The target is a toxin from Cytophagales, or possibly one domain of it.

Target sequence: MVLYQLSPAAEEDLIAIWLYLAENASEQVADNIIDELSDACQHLAQNPLTGRNRNELRKDLRSFPVSSYLIFYDIIALNHIVVRRVLHQRRDVNTILEG

Starting nanobody, numbered sequentially along the chain: QVQLQESGGGLVQAGGSLTLSCAVSGLIVRPHGVGWFRQAPGKEREFVAAIRVGSGTTYYTDSVKGRFTISRDNAKNTVFLQMNSLKPEDTAVYYCAASRVVSFGNYSLPEGYSYWGQGTQVTVSS

Predicted complex (target, then binder):
Amino acid sequence: MVLYQLSPAAEEDLIAIWLYLAENASEQVADNIIDELSDACQHLAQNPLTGRNRNELRKDLRSFPVSSYLIFYDIIALNHIVVRRVLHQRRDVNTILEG
Amino acid sequence: QVQLQESGGGLVQAGGSLTLSCAVSGLIVRPHGVGWFRQAPGKEREFVAAIRVGSGTTYYTDSVKGRFTISRDNAKNTVFLQMNSLKPEDTAVYYCAASRVVSFGNYSLPEGYSYWGQGTQVTVSS
């Protein structure tokens, strides 16, 4: 039973978050934040409509805040999401997502 | 250049113990999750145990709960599987699996892991 998938870009985002926190805080803080983000992805897969609709950014995209980050995801099916990006909430999301 | 190296497998009598090790190298970041899977001849690969490296939260399949203990040494990027009270039905090739970023809703699924070891044989004689 697959609950969620990470896109390649989302995987890279999480790696970057870990590296940033490990350098600027500690490895323990970095590990804990990744755990929080992963737990949130699990909950979103089980309750996909919880996140805010973000059609202004991309059709059917949703977002959900966790700590200082936003999880952006698509709903693929009941109980199945694809996480597209995980971005710091201060980032210019429009510029990043427009590419 | 990511490598998972299993060790500690072997032949043991029923009721005995073994400790398996999985050393992870070649990753810039610590793996988020590490799991153990096993496969007996003619059977599907099955989940045994997993650990979240950060929190230390552990997961076990029912048939090993109370007998096996998964643990970690984050400083050495090594995960251990202590196997006690071994039974002939525990005979299998044991595989270590890891992911830098893992969907731990999928900890029991092979698809949740990006890197795999070559396996180590555990044989439990009656």
């Amino acid at each position: 039973m697959v609950l969620y998938q990470l896109s390649p870009a989302a995987e890279e985002d999480l790696i970057a978050i870990w590296l940033y926190l490990a350098e600027n805080a500690s490895e323990q803080v970095a590990d804990n934040i990744i755990d929080e983000l992963s737990d949130a992805c699990q909950h979103l897969a089980q309750n996909p409509l919880t996140g805010r609709n973000r059609n202004e950014l991309r059709k059917d995209l949703r977002s959900f805040p966790v700590s200082s980050y936003l999880i952006f995801y698509d709903i693929i099916a009941l109980n199945h999401i694809v996480v597209r990006r995980v971005l710091h909430q201060r980032r210019d999301v429009n510029t990043i997502l427009e590419g | 250049q990511v490598q998972l190296q299993e060790s500690g497998g072997g032949l043991v009598q029923a009721g005995g113990s073994l400790t398996l090790s999985c050393a992870v190298s070649g990753l810039i970041v610590r793996p988020h999750g590490v799991g153990w899977f096993r496969q007996a001849p003619g059977k599907e690969r099955e989940f045994v145990a997993a650990i979240r490296v950060g929190s230390g939260t552990t997961y076990y399949t029912d048939s090993v709960k109370g007998r096996f203990t998964i643990s970690r040494d984050n400083a050495k990027n090594t995960v251990f599987l202590q196997m006690n009270s071994l039974k002939p039905e525990d005979t299998a090739v044991y595989y270590c699996a890891a992911s830098r970023v893992v969907s731990f809703g999928n900890y029991s699924l092979p698809e949740g892991y990006s890197y795999w070891g070559q396996g180590t044989q555990v044989t439990v004689s009656s």

All structures here are computed models, so every effect on binding is a prediction rather than a measurement.

## Step 1: Arg52Gln

In the starting design, the first reference, CDR2's Arg52 formed a salt bridge with the target's Asp39. With Arg52Gln, the modelled interaction got weaker. No reliable pose emerged, suggesting that the positive charge helped position the binder.

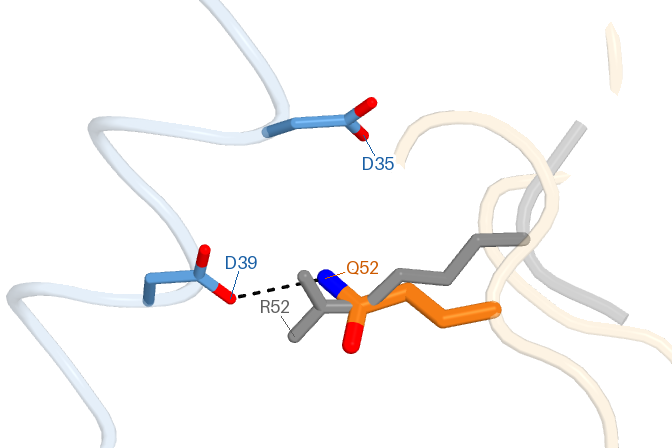
Arg52Gln with Asp35 and Asp39; close-ups show the old side chain gray, the new one orange and target residues blue. Throughout, dashed lines are the polar contacts of just the one model drawn; the discussion ignores those that don't recur across predictions.

## Step 2: Ser103Asp

Ser103Asp replaced a CDR3 residue that rested against the target's Tyr4. The modelled interaction held about level. Asp103 found no lasting partner and the pose shifted. New contacts, including the binder's Val101 and Val102 against the target's Ile34 and Glu11 respectively, may have compensated.

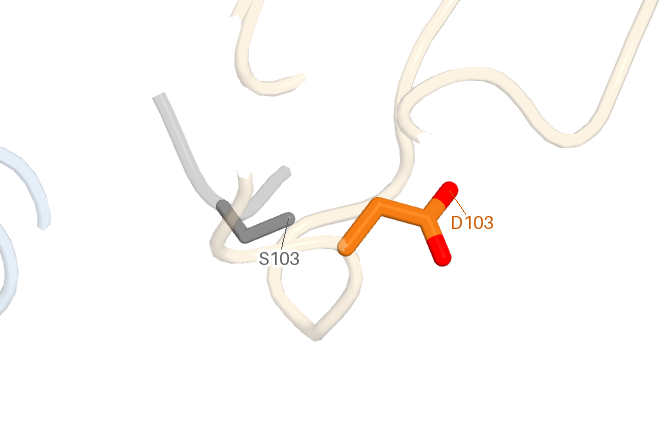
Ser103Asp, with the old binder overlaid on the new pose.

## Step 3: Ser55Asp

CDR2's Ser55 hydrogen-bonded to the target's Asp35 through both backbone and side chain. Ser55Asp left the modelled interaction essentially unchanged. The backbone bond survived and the binder's Arg52 settled against Asp35, perhaps offsetting the two negative charges now close together.

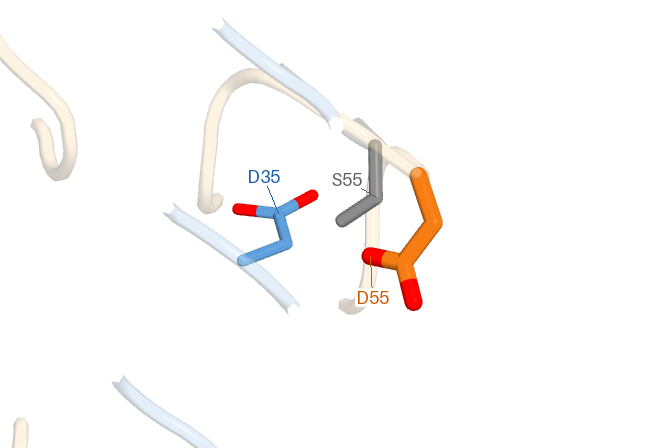
Ser55Asp beside the target's Asp35.

## Step 4: Arg30Lys

Arg30Lys altered a CDR1 residue that lay against the target's Glu27 and formed salt bridges with Glu27 and Asp31. The modelled interaction barely moved. Lysine kept the Glu27 bridge and traded the other for packing on the target's Trp18, apparently an even exchange.

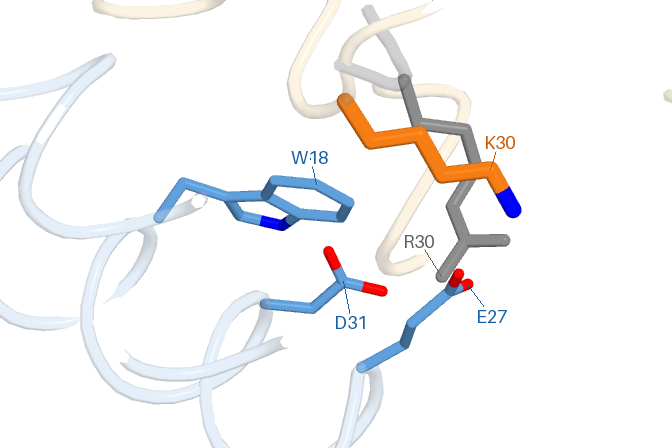
Arg30Lys with the target's Trp18, Glu27 and Asp31.

## Step 5: Gly54Asp

Gly54, in CDR2, only grazed the target's Gln28, Asp31, Asn32 and Asp35. Gly54Asp weakened the modelled interaction. The variant had no dependable pose, plausibly because it put a side chain, and an acidic one, into a tight spot between aspartates.

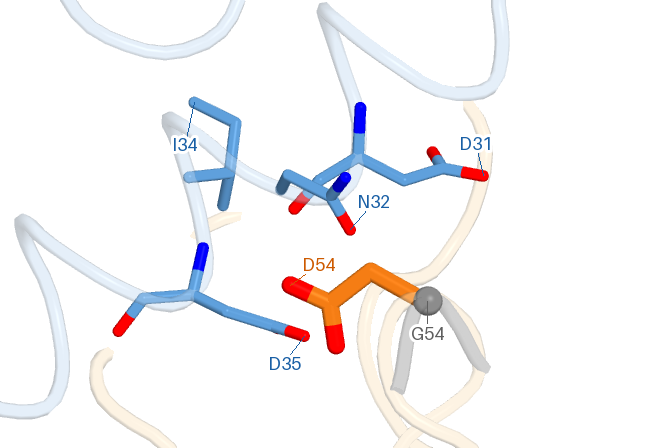
Gly54Asp overlaid on the earlier pose, with the target's Asp31, Asn32, Ile34 and Asp35.

## Step 6: Phe104Asn

Phe104Asn changed a CDR3 residue whose backbone hydrogen-bonded to the target's Tyr4. The modelled interaction became much stronger, and this design became the reference.

Asn104 packed against the target's Val2 and made backbone-to-backbone hydrogen bonds with Leu3 and Tyr4. The smaller residue probably let the loop lie along the target's N-terminal strand. Elsewhere, the binder's Val29 reached the target's Ile15, Arg30 packed on Asp31 and Arg52 added a salt bridge to Asp35, although Ser55 lost its backbone bond.

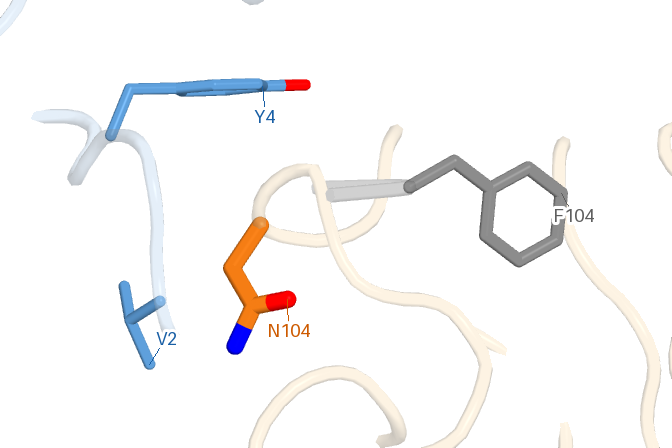
Phe104Asn with the target's Val2 and Tyr4, the old binder overlaid on the new pose.

## Step 7: Asn104Met

Asn104Met replaced the residue now touching the target's Val2 and paired with Leu3 and Tyr4. The result was a weaker modelled interaction. Methionine packed on Leu3 without the backbone pairing, and the binder's Arg100 stopped packing on the target's Glu11. Like phenylalanine, this larger hydrophobic residue seemed less suited to pairing with the strand.

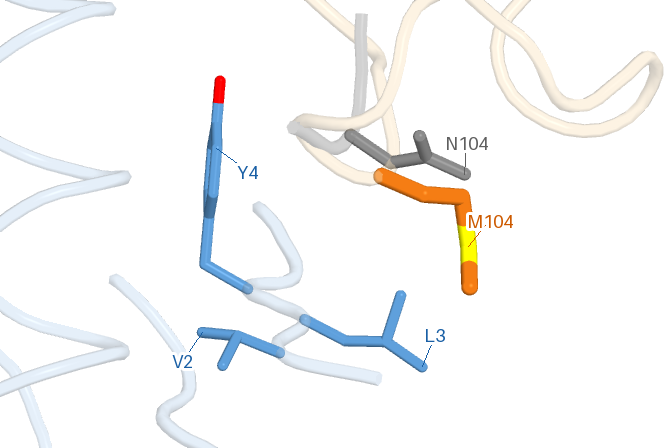
Asn104Met with the target's Val2, Leu3 and Tyr4.

## Step 8: His32Thr

CDR1's His32 lay against the target's Ile34 and Asp35 and hydrogen-bonded to the latter. After His32Thr, the modelled interaction weakened. Threonine kept only the Ile34 contact and was probably too short to reach Asp35. The binder's Ser55 regained its backbone bond, apparently too little to compensate.

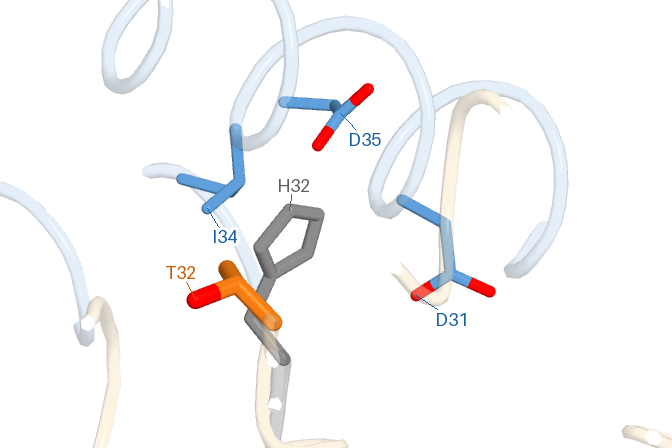
His32Thr with the target's Asp31, Ile34 and Asp35.

## Step 9: Arg52Val

The binder's Arg52 now formed salt bridges with the target's Asp35 and Asp39 and hydrogen-bonded to Asp35's backbone. Arg52Val made the modelled interaction far weaker. As with glutamine, no trustworthy pose was found, again implying that this acidic patch needed a long, positive side chain.

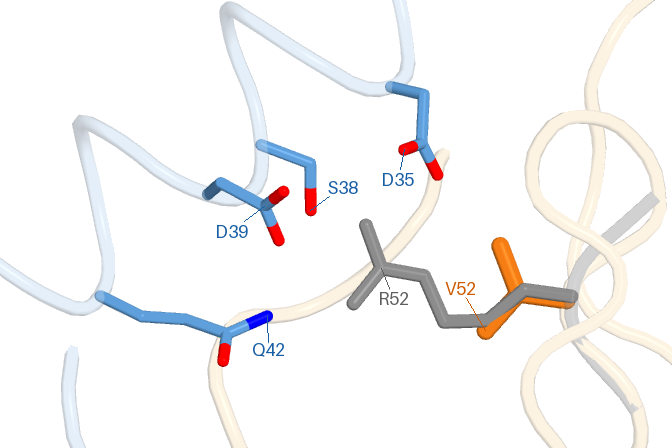
Arg52Val overlaid on the earlier pose, with the target's Asp35, Ser38, Asp39 and Gln42.

## Step 10: Gly105His

Gly105His added a ring where CDR3 had only brushed the target's Leu3, Tyr4 and Gln42. The modelled interaction got weaker. Histidine packed on the target's Tyr4, Ser38 and Gln42 and hydrogen-bonded to Asp39. However, the binder's Arg30 left the target's Trp18, and His32 lost its Ile34 packing and Asp35 bond. Accommodating the ring probably disturbed CDR1's fit.

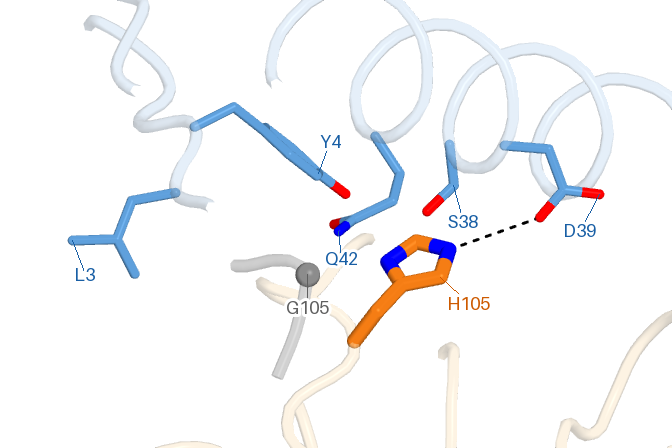
Gly105His with the target's Leu3, Tyr4, Ser38, Asp39 and Gln42.

## Step 11: Ser55Lys

In the reference, the binder's Ser55 made only glancing contact with the target's Asp35. Ser55Lys strengthened the modelled interaction and was carried forward. Lysine formed salt bridges with Asp35 and Asp39 and restored the backbone bond to Asp35, while the binder's Tyr107 gained a hydrogen bond to the target's Ser38. Its reach and charge likely exploited both acids as serine and aspartate could not.

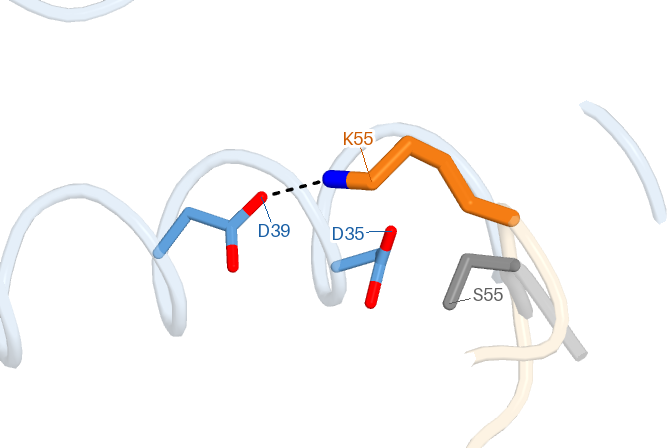
Ser55Lys with the target's Asp35 and Asp39.

## Step 12: Gly54Arg

Gly54Arg replaced the CDR2 glycine that skimmed the target's Asp31, Asn32 and Asp35. The modelled interaction weakened sharply. Arginine packed on the target's Asp31, Ile34 and Asp35 and bridged to both acids, but the binder's Arg30 lost packing on Trp18 and Asp31, and His32 on Ile34. With both charges faring poorly here, the likely problem was room: arginine seemed to take space CDR1 had used.

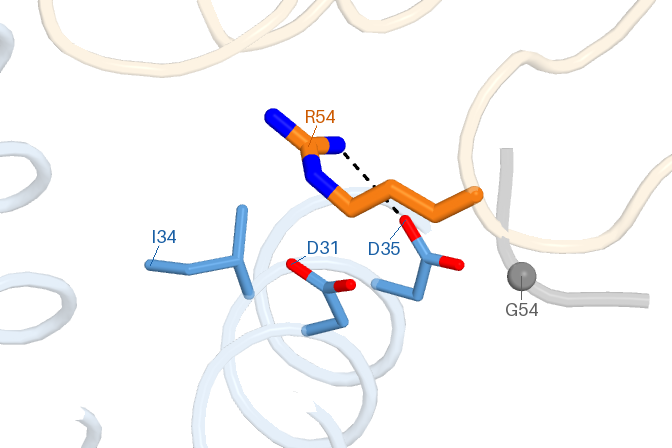
Gly54Arg with the target's Asp31, Ile34 and Asp35, the old binder overlaid on the new pose.

## Step 13: Ser103His

The binder's Ser103 now scarcely met the target's Tyr4. With Ser103His, the modelled interaction grew weaker. His103 made a backbone bond to Tyr4, but neighbouring Asn104 lost its own. The binder's Tyr107 and Leu109 also lost the target's Ser38 and Met1 respectively, suggesting that the ring unsettled CDR3.

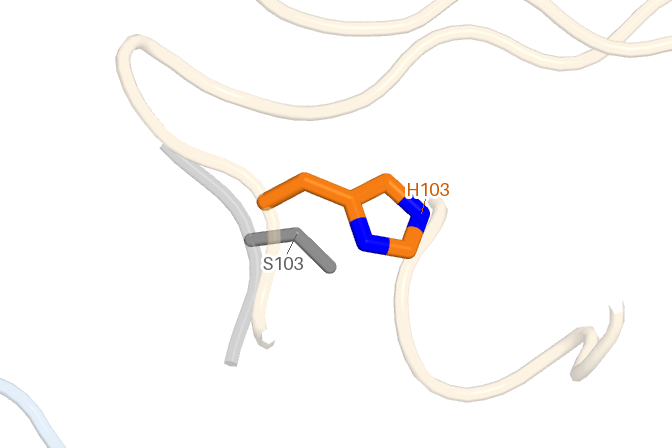
Ser103His on the binder.

## Step 14: Val29Trp

Val29Trp enlarged a CDR1 residue that packed on the target's Ile15, Trp18 and Leu19. The modelled interaction got stronger, making this the new reference. Tryptophan packed on Ile15 and Trp18 but not Leu19. The contacts alone did not explain the gain, though a broad ring may cover this hydrophobic helix face better.

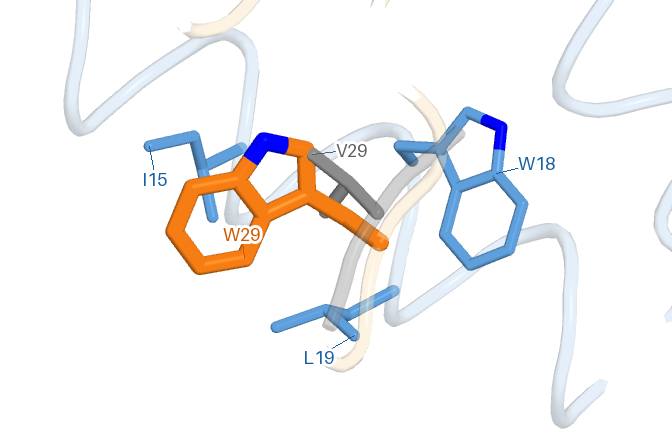
Val29Trp with the target's Ile15, Trp18 and Leu19.

## Step 15: Asn106Met

CDR3's Asn106 lightly touched the target's Met1. Asn106Met made little difference to the modelled interaction. Methionine had no persistent contact, suggesting a peripheral position. Nearby contacts rearranged, with the binder's Asn104 packing on the target's Tyr4 instead of Val2 and losing its Leu3 backbone bond.

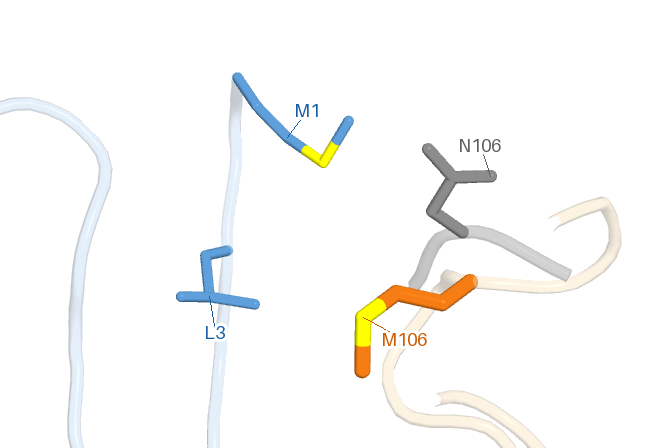
Asn106Met with the target's Met1 and Leu3.

## Step 16: Gly105Val

Gly105Val returned to the binder glycine that brushed the target's Leu3, Tyr4 and Gln42. The modelled interaction stayed about the same. Valine packed on the target's Val2, and gains elsewhere seemed to balance losses: the binder's Arg100, for example, packed on the target's Glu11 but lost its salt bridge to Glu12.

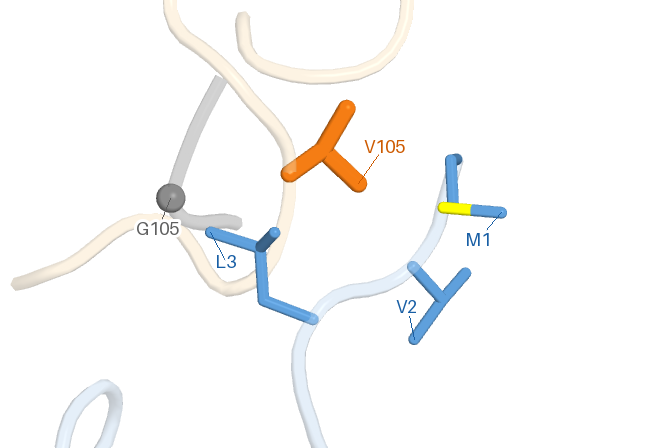
Gly105Val with the target's Met1, Val2 and Leu3, the old binder overlaid on the new pose.

## Step 17: Gly105Ala

Gly105Ala added just a methyl group to the same lightly contacting glycine. There was no appreciable change in the modelled interaction. Alanine only grazed the target's Leu3, while neighbouring residues traded packing for hydrogen bonds to Tyr4. The position apparently tolerated side chains smaller than histidine without benefiting.

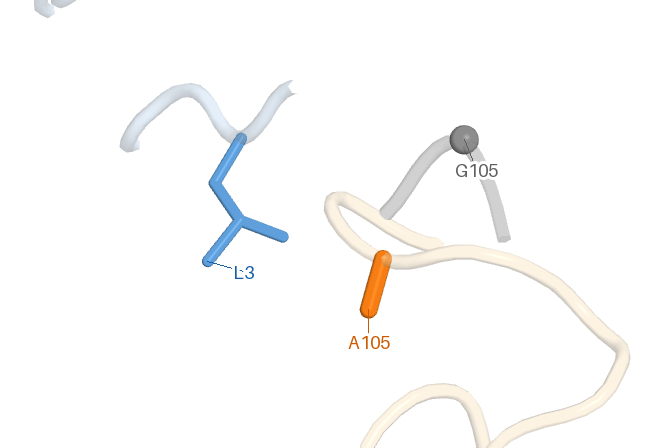
Gly105Ala with the target's Leu3, the old binder overlaid on the new pose.

## Step 18: Ser103Leu

The binder's Ser103 sat at the fringe of the target's Tyr4 and Leu6. Ser103Leu gave a weaker modelled interaction. Leucine hardly reached the target's Tyr4 and Ser38. Meanwhile, the binder's Val101 and Val102 lost packing on Glu11 and Leu14 respectively, and Asn104 lost its Leu3 bond. As with histidine, bulk probably disturbed the loop.

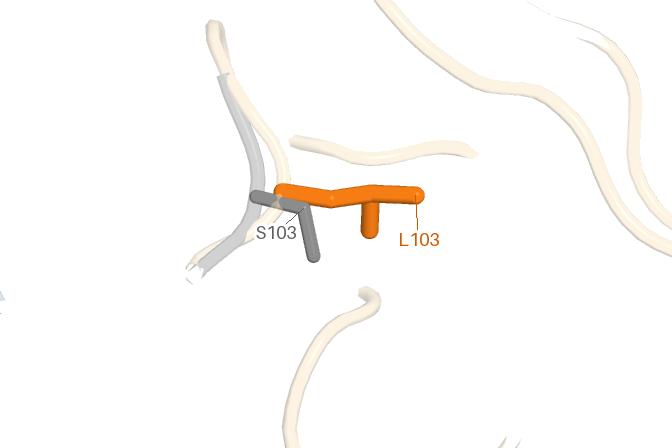
Ser103Leu on the binder.

## What this target wants

The best design combined Phe104Asn, Ser55Lys and Val29Trp. Its modelled interaction was far stronger than the starting design's, with a confidently predicted interface.

Final sequence: QVQLQESGGGLVQAGGSLTLSCAVSGLIWRPHGVGWFRQAPGKEREFVAAIRVGKGTTYYTDSVKGRFTISRDNAKNTVFLQMNSLKPEDTAVYYCAASRVVSNGNYSLPEGYSYWGQGTQVTVSS

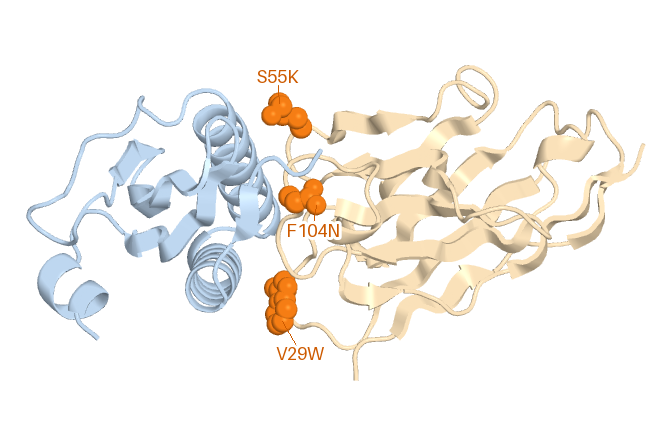
The final complex, target pale blue and binder pale orange, with side chains that differ from the start as orange spheres.

The predictions favored three features. At the target's N-terminal strand, they favored a compact polar residue at binder position 104, where asparagine paired with the backbone of Leu3 and Tyr4. Along the target's acidic helix, they favored long, positive side chains at binder positions 52 and 55 for Asp35 and Asp39, supported by His32. Over the target's Ile15 and Trp18, they favored a large aromatic at binder position 29, beside a position 30 that accepted either arginine or lysine. The binder's Arg100, Val101 and Val102 added salt bridges and packing around the target's Leu6 and Glu11 to Ile15, but were never varied.

The predictions disfavored removing the charge at binder position 52, replacing Gly54 with a charged residue of either sign, and placing bulky residues at 103, 104 or 105. New contacts at an edited residue were not enough when its neighbours lost theirs.